The target is a ChrR-like cupin domain-containing protein from an unclassified Armatimonadota bacterium.

Target sequence: MDDSATAMELWDFSEQAWSPSPTEAPGCFSKHFRRADGFKVVLVRLDAGAEYPAFVVPNGADYYVVDGRASLNGTVLSAGSYARVPSGGTAHARSDAGCVVLCLYPPAGYRHLRGGTQ

Starting nanobody, numbered sequentially along the chain: QVQLVESGGGSVQAGGSLRLSCAASGKTRGIFYMGWFRQAPGKEREGVAALDTADGTTYYADSVKGRFTVSLDNAKNTVYLQMNSLKPEDTALYYCAAKLNDFDDVLGVKYYNYWGQGTQVTVSA

Computed backbone of the complex, before any changes:
């Protein structure tokens, strides 16, 4: 009989404080969680009028708009929308009305074109 | 959220050793890095050592390499800083900190999210 309480990984982003994103752009915030398999789960908030500078996703990325509207690579996405940027692609996001986007990155993460990851 | 409590500070003569502890509690599963920082009177807070909680990789300031060792006891959610061959210039208030992201330099203060209240280390000549 399996009584493991740890079969599911649980993370409640509502209990985590927003941090400014590493970009210099105002109005960009994020929350982060690393899964045991090495994927990063990132919740991004863009305030109204904010722009997240372009960055490369070497192993691709998945995006789900939780709230509001986001323009991702020139395509407007409403809440409930899913998008995938293929391996080696670039992601460039902004929001005229504000948004919250859930982002999923495989191991090897992402690389900012300005500012950055260590 | 995350609470950090340092202990193990004290006074020691040059050449001596101290071991600092930092007990973490709360939502510790979200921590990417645990870091040790220090601040001497009149100086800016500086990174001393840090540890990646996923794979155990360690990072050290040049001024402490070979003398200080950071380690993690996952079962106790406790990070240690073993300080050997202490020098008077190591005198400072030492802080434990938790970083919930991988932004910027692991030894930079900028993106550390939670901080302890500090423990004093005094090294006399």
């Amino acid at each position: 009989m399996d009584d493991s309480a740890t079969a599911m990984e649980l993370w409640d982003f509502s209990e985590q404080a927003w941090s400014p994103s590493p970009t210099e752009a105002p109005g960009c915030f994020s929350k982060h969680f690393r899964r045991a398999d090495g994927f990063k789960v990132v919740l991004v908030r863009l305030d109204a009028g904010a722009e997240y500078p372009a960055f490369v996703v070497p192993n691709g990325a998945d995006y789900y708009v939780v709230d509001g509207r986001a323009s991702l690579n020139g395509t407007v996405l409403s809440a409930g929308s899913y998008a995938r940027v293929p391996s080696g692609g670039t992601a460039h996001a902004r929001s005229d009305a504000g948004c919250v986007v859930l982002c999923l990155y495989p191991p090897a993460g992402y690389r900012h074109l300005r500012g950055g990851t260590q | 959220q995350v609470q950090l409590v340092e202990s193990g500070g004290g006074s020691v003569q040059a050449g001596g050793s101290l071991r600092l502890s930092c007990a973490a509690s709360g939502k510790t599963r979200g921590i990417f890095y645990m870091g040790w920082f220090r601040q001497a009177p009149g100086k800016e807070r500086e990174g001393v050592a840090a540890l990646d909680t996923a794979d155990g990789t360690t990072y050290y300031a040049d001024s402490v390499k070979g003398r200080f060792t950071v380690s993690l006891d996952n079962a106790k959610n406790t990070v240690y800083l073993q300080m050997n061959s202490l020098k008077p210039e190591d005198t400072a208030l030492y802080y434990c900190a938790a970083k919930l992201n991988d932004f910027d330099d692991v030894l930079g203060v900028k993106y550390y999210n939670y901080w302890g209240q500090g423990t004093q280390v005094t090294v006399s000549a």

All structures and binding effects described here are model predictions, not experimental measurements.

## Design 1: D104S/N113I/Y114R

Relative to the starting nanobody, D104S/N113I/Y114R weakened the predicted association with the target. Of these three CDR3 residues, only Asn113 had made a steady contact, a hydrogen bond to target Ser19 that isoleucine's side chain cannot form. That loss may have mattered, but the variant had no reliable pose to examine.

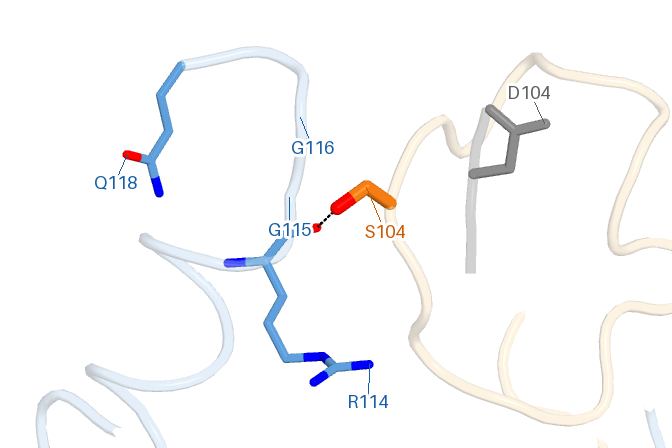
D104S near target Arg114, Gly115, Gly116 and Gln118, with the old side chain gray, the new one orange and target residues blue. In every panel, a dashed line is a polar contact in that particular model; the discussion ignores those that don't recur across predictions.

## Design 2: F32Y/F103L

F32Y/F103L made the nanobody a much poorer predicted binder than the running best, still the starting sequence. In CDR1, Phe32 had packed against target His32, Phe33, Arg34 and Lys40; in CDR3, Phe103 had rested on target Pro22 and His32. An added hydroxyl or a lost ring could have disturbed this packing, but no dependable pose emerged.

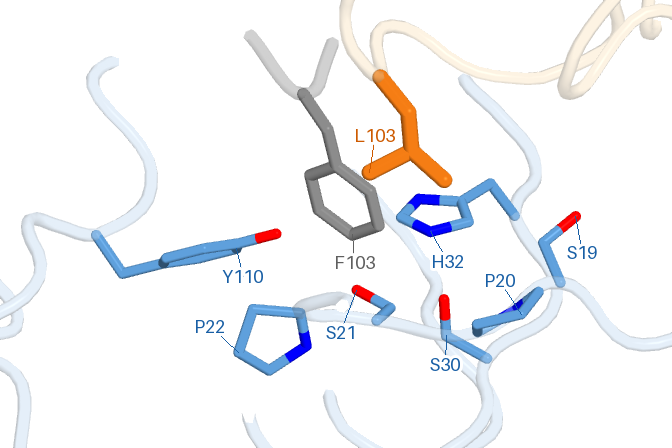
F103L near target Ser19, Pro22, His32 and Tyr110.

## Design 3: G30W/D104S

With G30W/D104S, predicted binding was greatly enhanced. Gly30 in CDR1 had only grazed target Trp11 and Phe33. Trp30 packed against target Trp11, Asp12, Phe13, Glu15, Gln16, His32 and Phe33, and hydrogen-bonded to Glu15. The pose shifted, and binder Arg29 traded its salt bridge with target Glu9 for contacts with Leu10 and Trp11.

Ser104 hardly reached the target, so a large indole filling an aromatic-rich patch seemed the likelier cause, although the substitutions were not separated here. Both were carried forward.

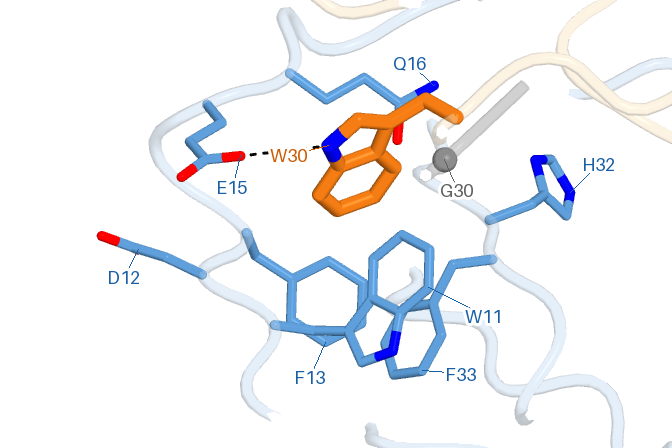
G30W among target Trp11, Phe13, Glu15, His32 and Phe33.

## Design 4: F32I

For F32I, the predicted result was a gain over the running best. Phe32 had packed on target His32, Phe33 and Arg34, with a backbone hydrogen bond to Arg34; Ile32 kept only the His32 contact. The pose shifted, bringing binder Ala54 onto target Arg34 and binder Asn101 onto target Pro22, though binder Asp102 lost its salt bridge to target Lys40. The smaller hydrophobic side chain may have let neighbouring loops settle better. F32I was kept.

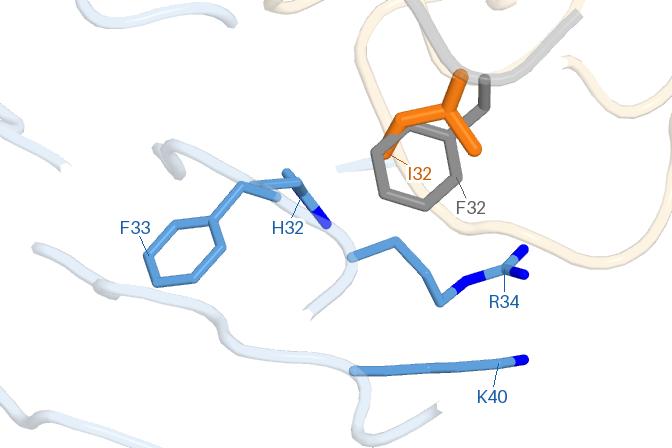
F32I beside target His32, Phe33, Arg34 and Lys40.

## Design 5: R29H

R29H was expected to weaken binding severely. Arg29 in CDR1 had hydrogen-bonded to the backbone of target Leu10 and packed on Trp11. Histidine is shorter and mostly uncharged, so it probably could not do both jobs, though the model gave no trustworthy pose.

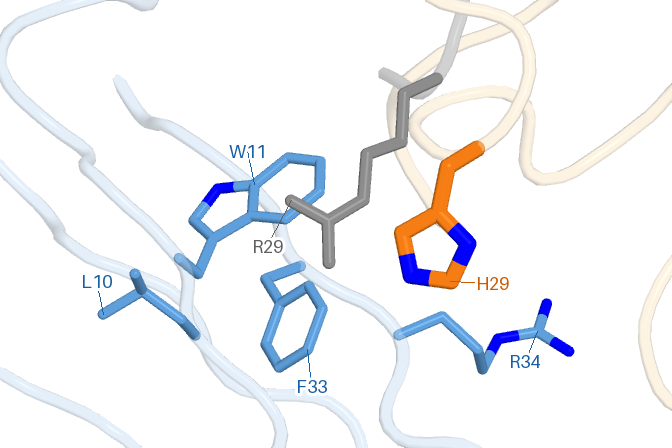
R29H near target Leu10, Trp11, Phe33 and Arg34.

## Design 6: A54Y/F103L

Relative to the running best, A54Y/F103L weakened the predicted association. In CDR2, Tyr54 kept alanine's contact with target Arg34 and added packing and hydrogen bonds at Ala36 and Gly38. Leu103 brushed target His32 instead of Pro22, and binder Asn101 came off Pro22. Tyrosine's extra contacts thus did not ensure a better design, and the contacts left the decline largely unexplained.

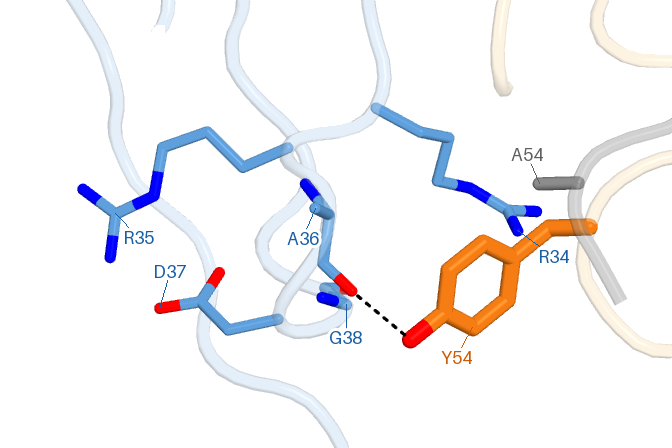
A54Y beside target Arg34, Ala36 and Gly38.

## Design 7: F103S/S104D/G108Y

F103S/S104D/G108Y made the nanobody a better predicted binder than the running best. In CDR3, Ser103 packed on target Pro22, which phenylalanine had only skimmed. The restored Asp104 formed a salt bridge with target Lys40, and Tyr108 hydrogen-bonded to target Glu24; neither position had held a steady contact just before.

Binder Asp102 also regained its salt bridge to target Lys40 and added backbone hydrogen bonds to Lys40 and Tyr110. An acidic loop plausibly suited this basic patch, but no single substitution could be credited. All three were carried forward.

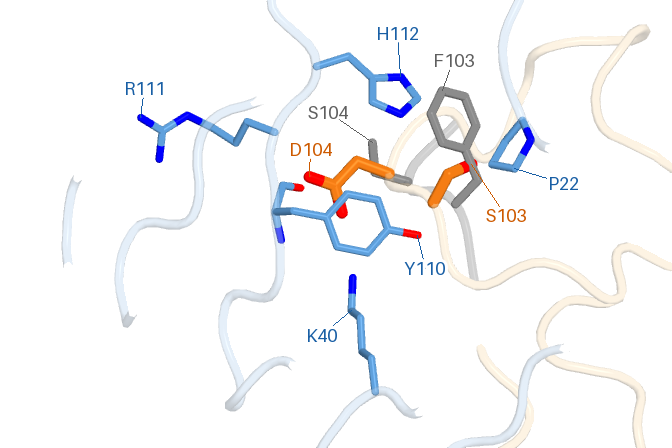
F103S and S104D near target Pro22, Lys40 and Tyr110.

## Design 8: Y111F

With Y111F, predicted binding was essentially preserved. Tyr111 in CDR3 had packed on target Pro22 and Thr23 and hydrogen-bonded to their backbone. Phenylalanine kept only the packing, suggesting that the hydroxyl contributed little. The running best retained tyrosine.

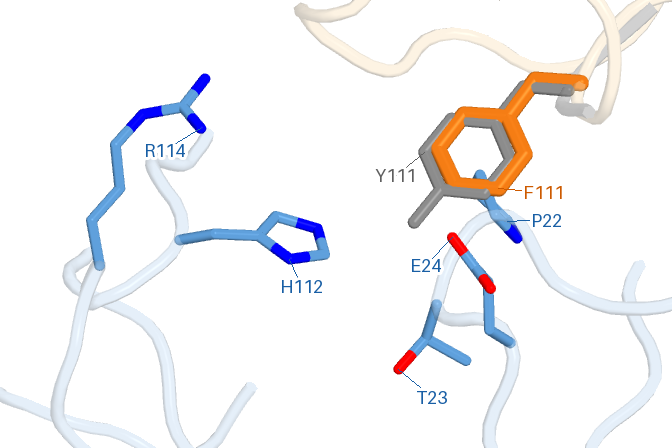
Y111F beside target Pro22, Thr23 and Glu24.

## Design 9: K110R

For K110R, the prediction was rough parity with the running best. Lys110 in CDR3 had made only glancing contact with target Glu24. Arginine formed a salt bridge there, but binder Tyr108 lost its hydrogen bond to the same glutamate. One polar contact apparently replaced another, and the substitution was not kept.

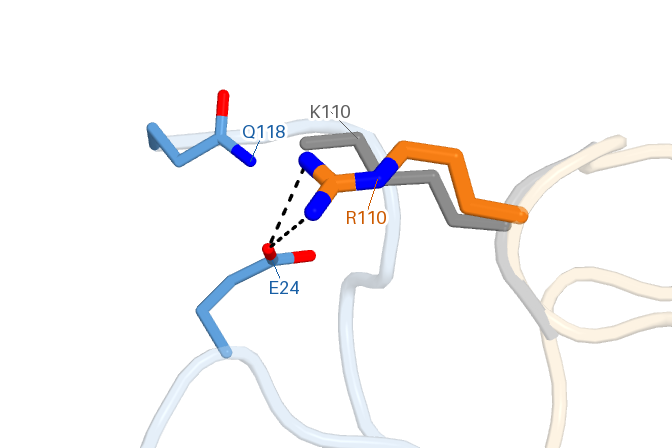
K110R near target Glu24 and Gln118.

## Design 10: W30S

W30S was expected to weaken binding sharply. Serine gave up tryptophan's broad packing and its hydrogen bond to target Glu15, merely brushing Gln16. Binder Arg29 also let go of target Leu10, and binder Asp102 lost its salt bridge with target Lys40. This single substitution showed how much the design depended on Trp30, which probably also steadied contacts elsewhere.

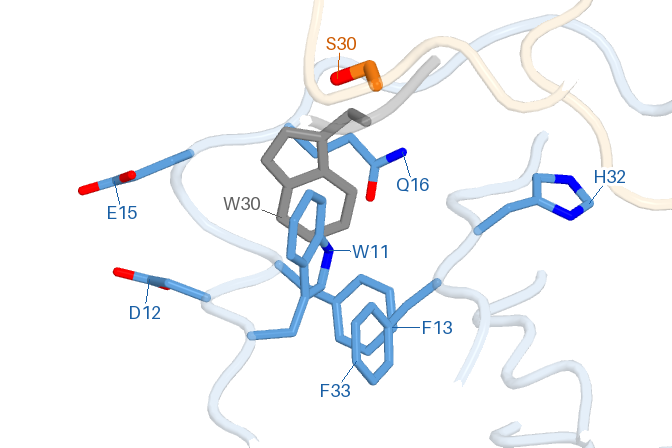
W30S among target Trp11, Phe13, Gln16, His32 and Phe33.

## Design 11: A54D/L100P

Relative to the running best, A54D/L100P greatly weakened the predicted association. Asp54 replaced packing on target Arg34 with a salt bridge, while CDR3 position 100 touched the target only lightly before and after. Binder Lys27, Arg29 and Trp30 each lost a contact. Proline may have distorted CDR3, or Asp54 may have competed with binder Asp52 for target Arg34; the pair could not distinguish these explanations.

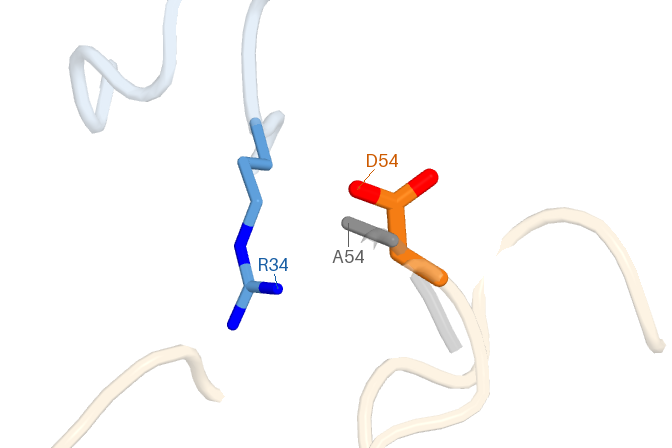
A54D beside target Arg34.

## Design 12: R29Y/N113Y

R29Y/N113Y made the nanobody a far poorer predicted binder than the running best. Tyr113 packed on target Ser19 and Pro20 and hydrogen-bonded to the Pro20 backbone, where asparagine had scarcely made contact. Tyr29 stayed on target Trp11 but lost the hydrogen bond to Leu10, and binder Trp30 slipped off target Asp12 and Phe13. Loosening CDR1 seemingly outweighed any benefit in CDR3.

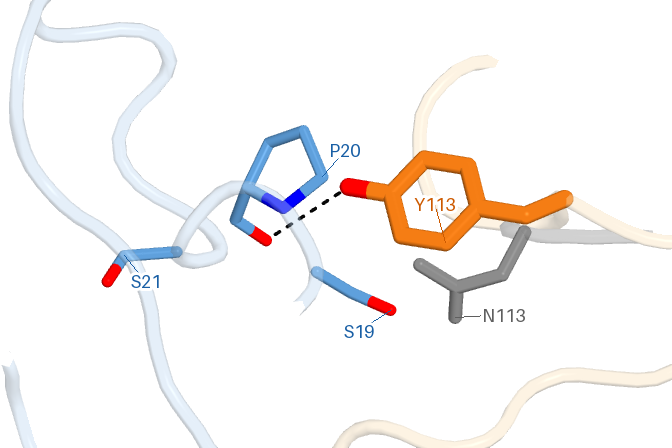
N113Y beside target Ser19, Pro20 and Ser21.

## Design 13: W30G/D52N

With W30G/D52N, predicted binding was greatly diminished, and no reliable pose was found. Glycine removed the indole, while asparagine removed the CDR2 charge that had paired with target Arg34. Given the W30S result, losing Trp30 could have been enough, so the value of Asp52 remained uncertain.

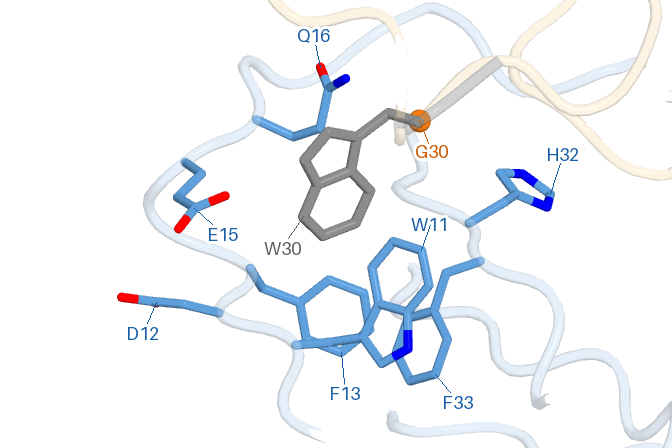
W30G near target Trp11, Phe13, His32 and Phe33, with the variant laid onto the earlier design's pose.

## Design 14: R29Q/W30G/S103F

For R29Q/W30G/S103F, the predicted result was a large loss relative to the running best. The pose shifted, leaving Gln29 and Gly30 with only faint contacts around target Trp11. Phe103 spread over target Pro20, Ser21, Pro22 and His32, more than serine had covered, but this apparently could not replace the CDR1 anchor.

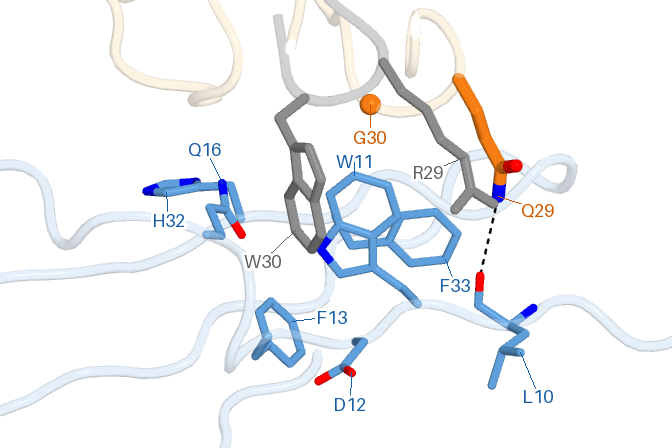
W30G and R29Q near target Leu10, Trp11, Phe13 and Phe33.

## Design 15: R29Q/Y111S

R29Q/Y111S was expected to weaken binding substantially. Gln29 packed on target Trp11 without hydrogen-bonding to Leu10, and Ser111 lost the contacts with target Pro22 and Thr23. In the shifted pose, binder Trp30 again left target Asp12 and Phe13. Together with Y111F, this hinted that position 111 needed a ring, although R29Q might have explained the loss alone.

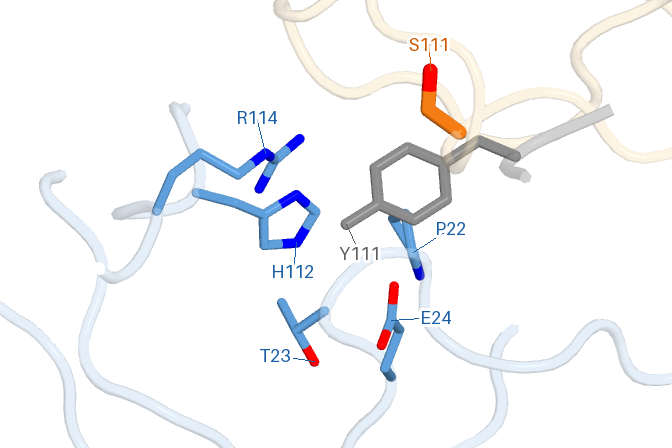
Y111S near target Pro22, Thr23 and Glu24.

## Design 16: D102S/D105L

Relative to the running best, D102S/D105L weakened the predicted association. In CDR3, Asp102 had formed salt bridges with target Arg34 and Lys40, and Asp105 with target Arg114. Ser102 still packed on target Lys40 and hydrogen-bonded to His32, but lost the backbone bonds to Lys40 and Tyr110; Leu105 made no lasting contact. Removing negative charge opposite these basic residues was the likely cost, though each substitution's share was unknown.

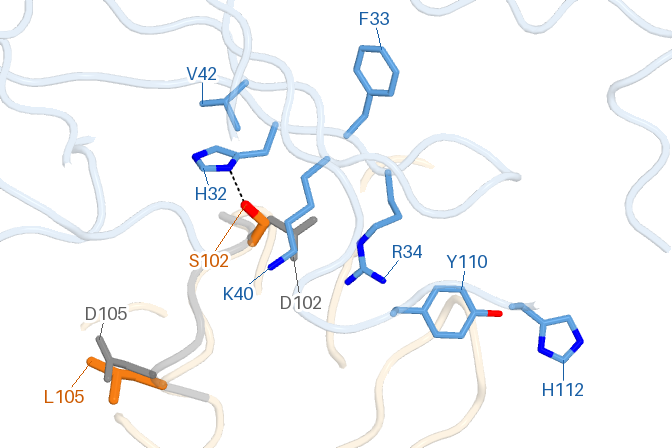
D102S and D105L near target His32, Arg34, Lys40 and Tyr110.

## The overall best design

Design 7 was the overall best, predicted to bind far better than the start, with a confidently modelled interface. It carried G30W/F32I/F103S/G108Y, position 104 having returned to aspartate.

Final sequence: QVQLVESGGGSVQAGGSLRLSCAASGKTRWIIYMGWFRQAPGKEREGVAALDTADGTTYYADSVKGRFTVSLDNAKNTVYLQMNSLKPEDTALYYCAAKLNDSDDVLYVKYYNYWGQGTQVTVSA

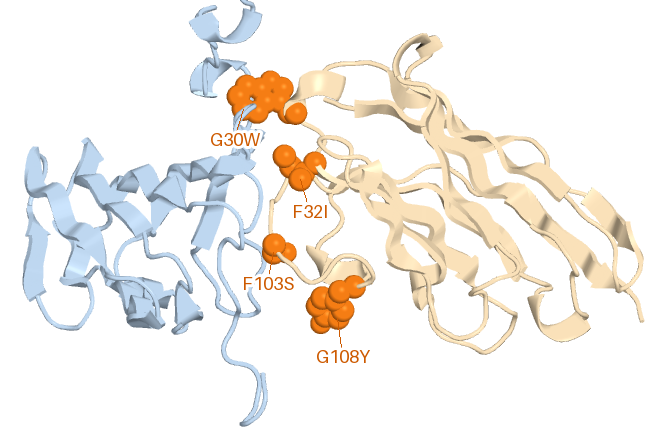
The whole final complex, with the target pale blue, the binder pale orange and side chains that differ from the start as orange spheres.

## What the target wants from a binder

The predictions favored a CDR1 anchor: a large aromatic Trp30 against target Trp11, Phe13, His32 and Phe33, with Arg29 reaching the backbone of target Leu10. At binder position 32, the smaller isoleucine was preferred to phenylalanine.

With less direct evidence, they favored acidic binder residues at 52, 102, 104 and 105, facing target Arg34, Lys40 and Arg114. The target's Pro22–Glu24 loop appeared to suit a small residue at binder position 103, a hydrogen-bonding tyrosine at 108 and either tyrosine or phenylalanine at 111. Lysine and arginine served about equally at binder position 110.

The predictions argued against shrinking Trp30, replacing Arg29 or stripping CDR3 of its acidic residues. New contacts at binder positions 54, 103 or 113 never rescued a design that lost contacts in CDR1 or let binder Asn101 slip off target Pro22.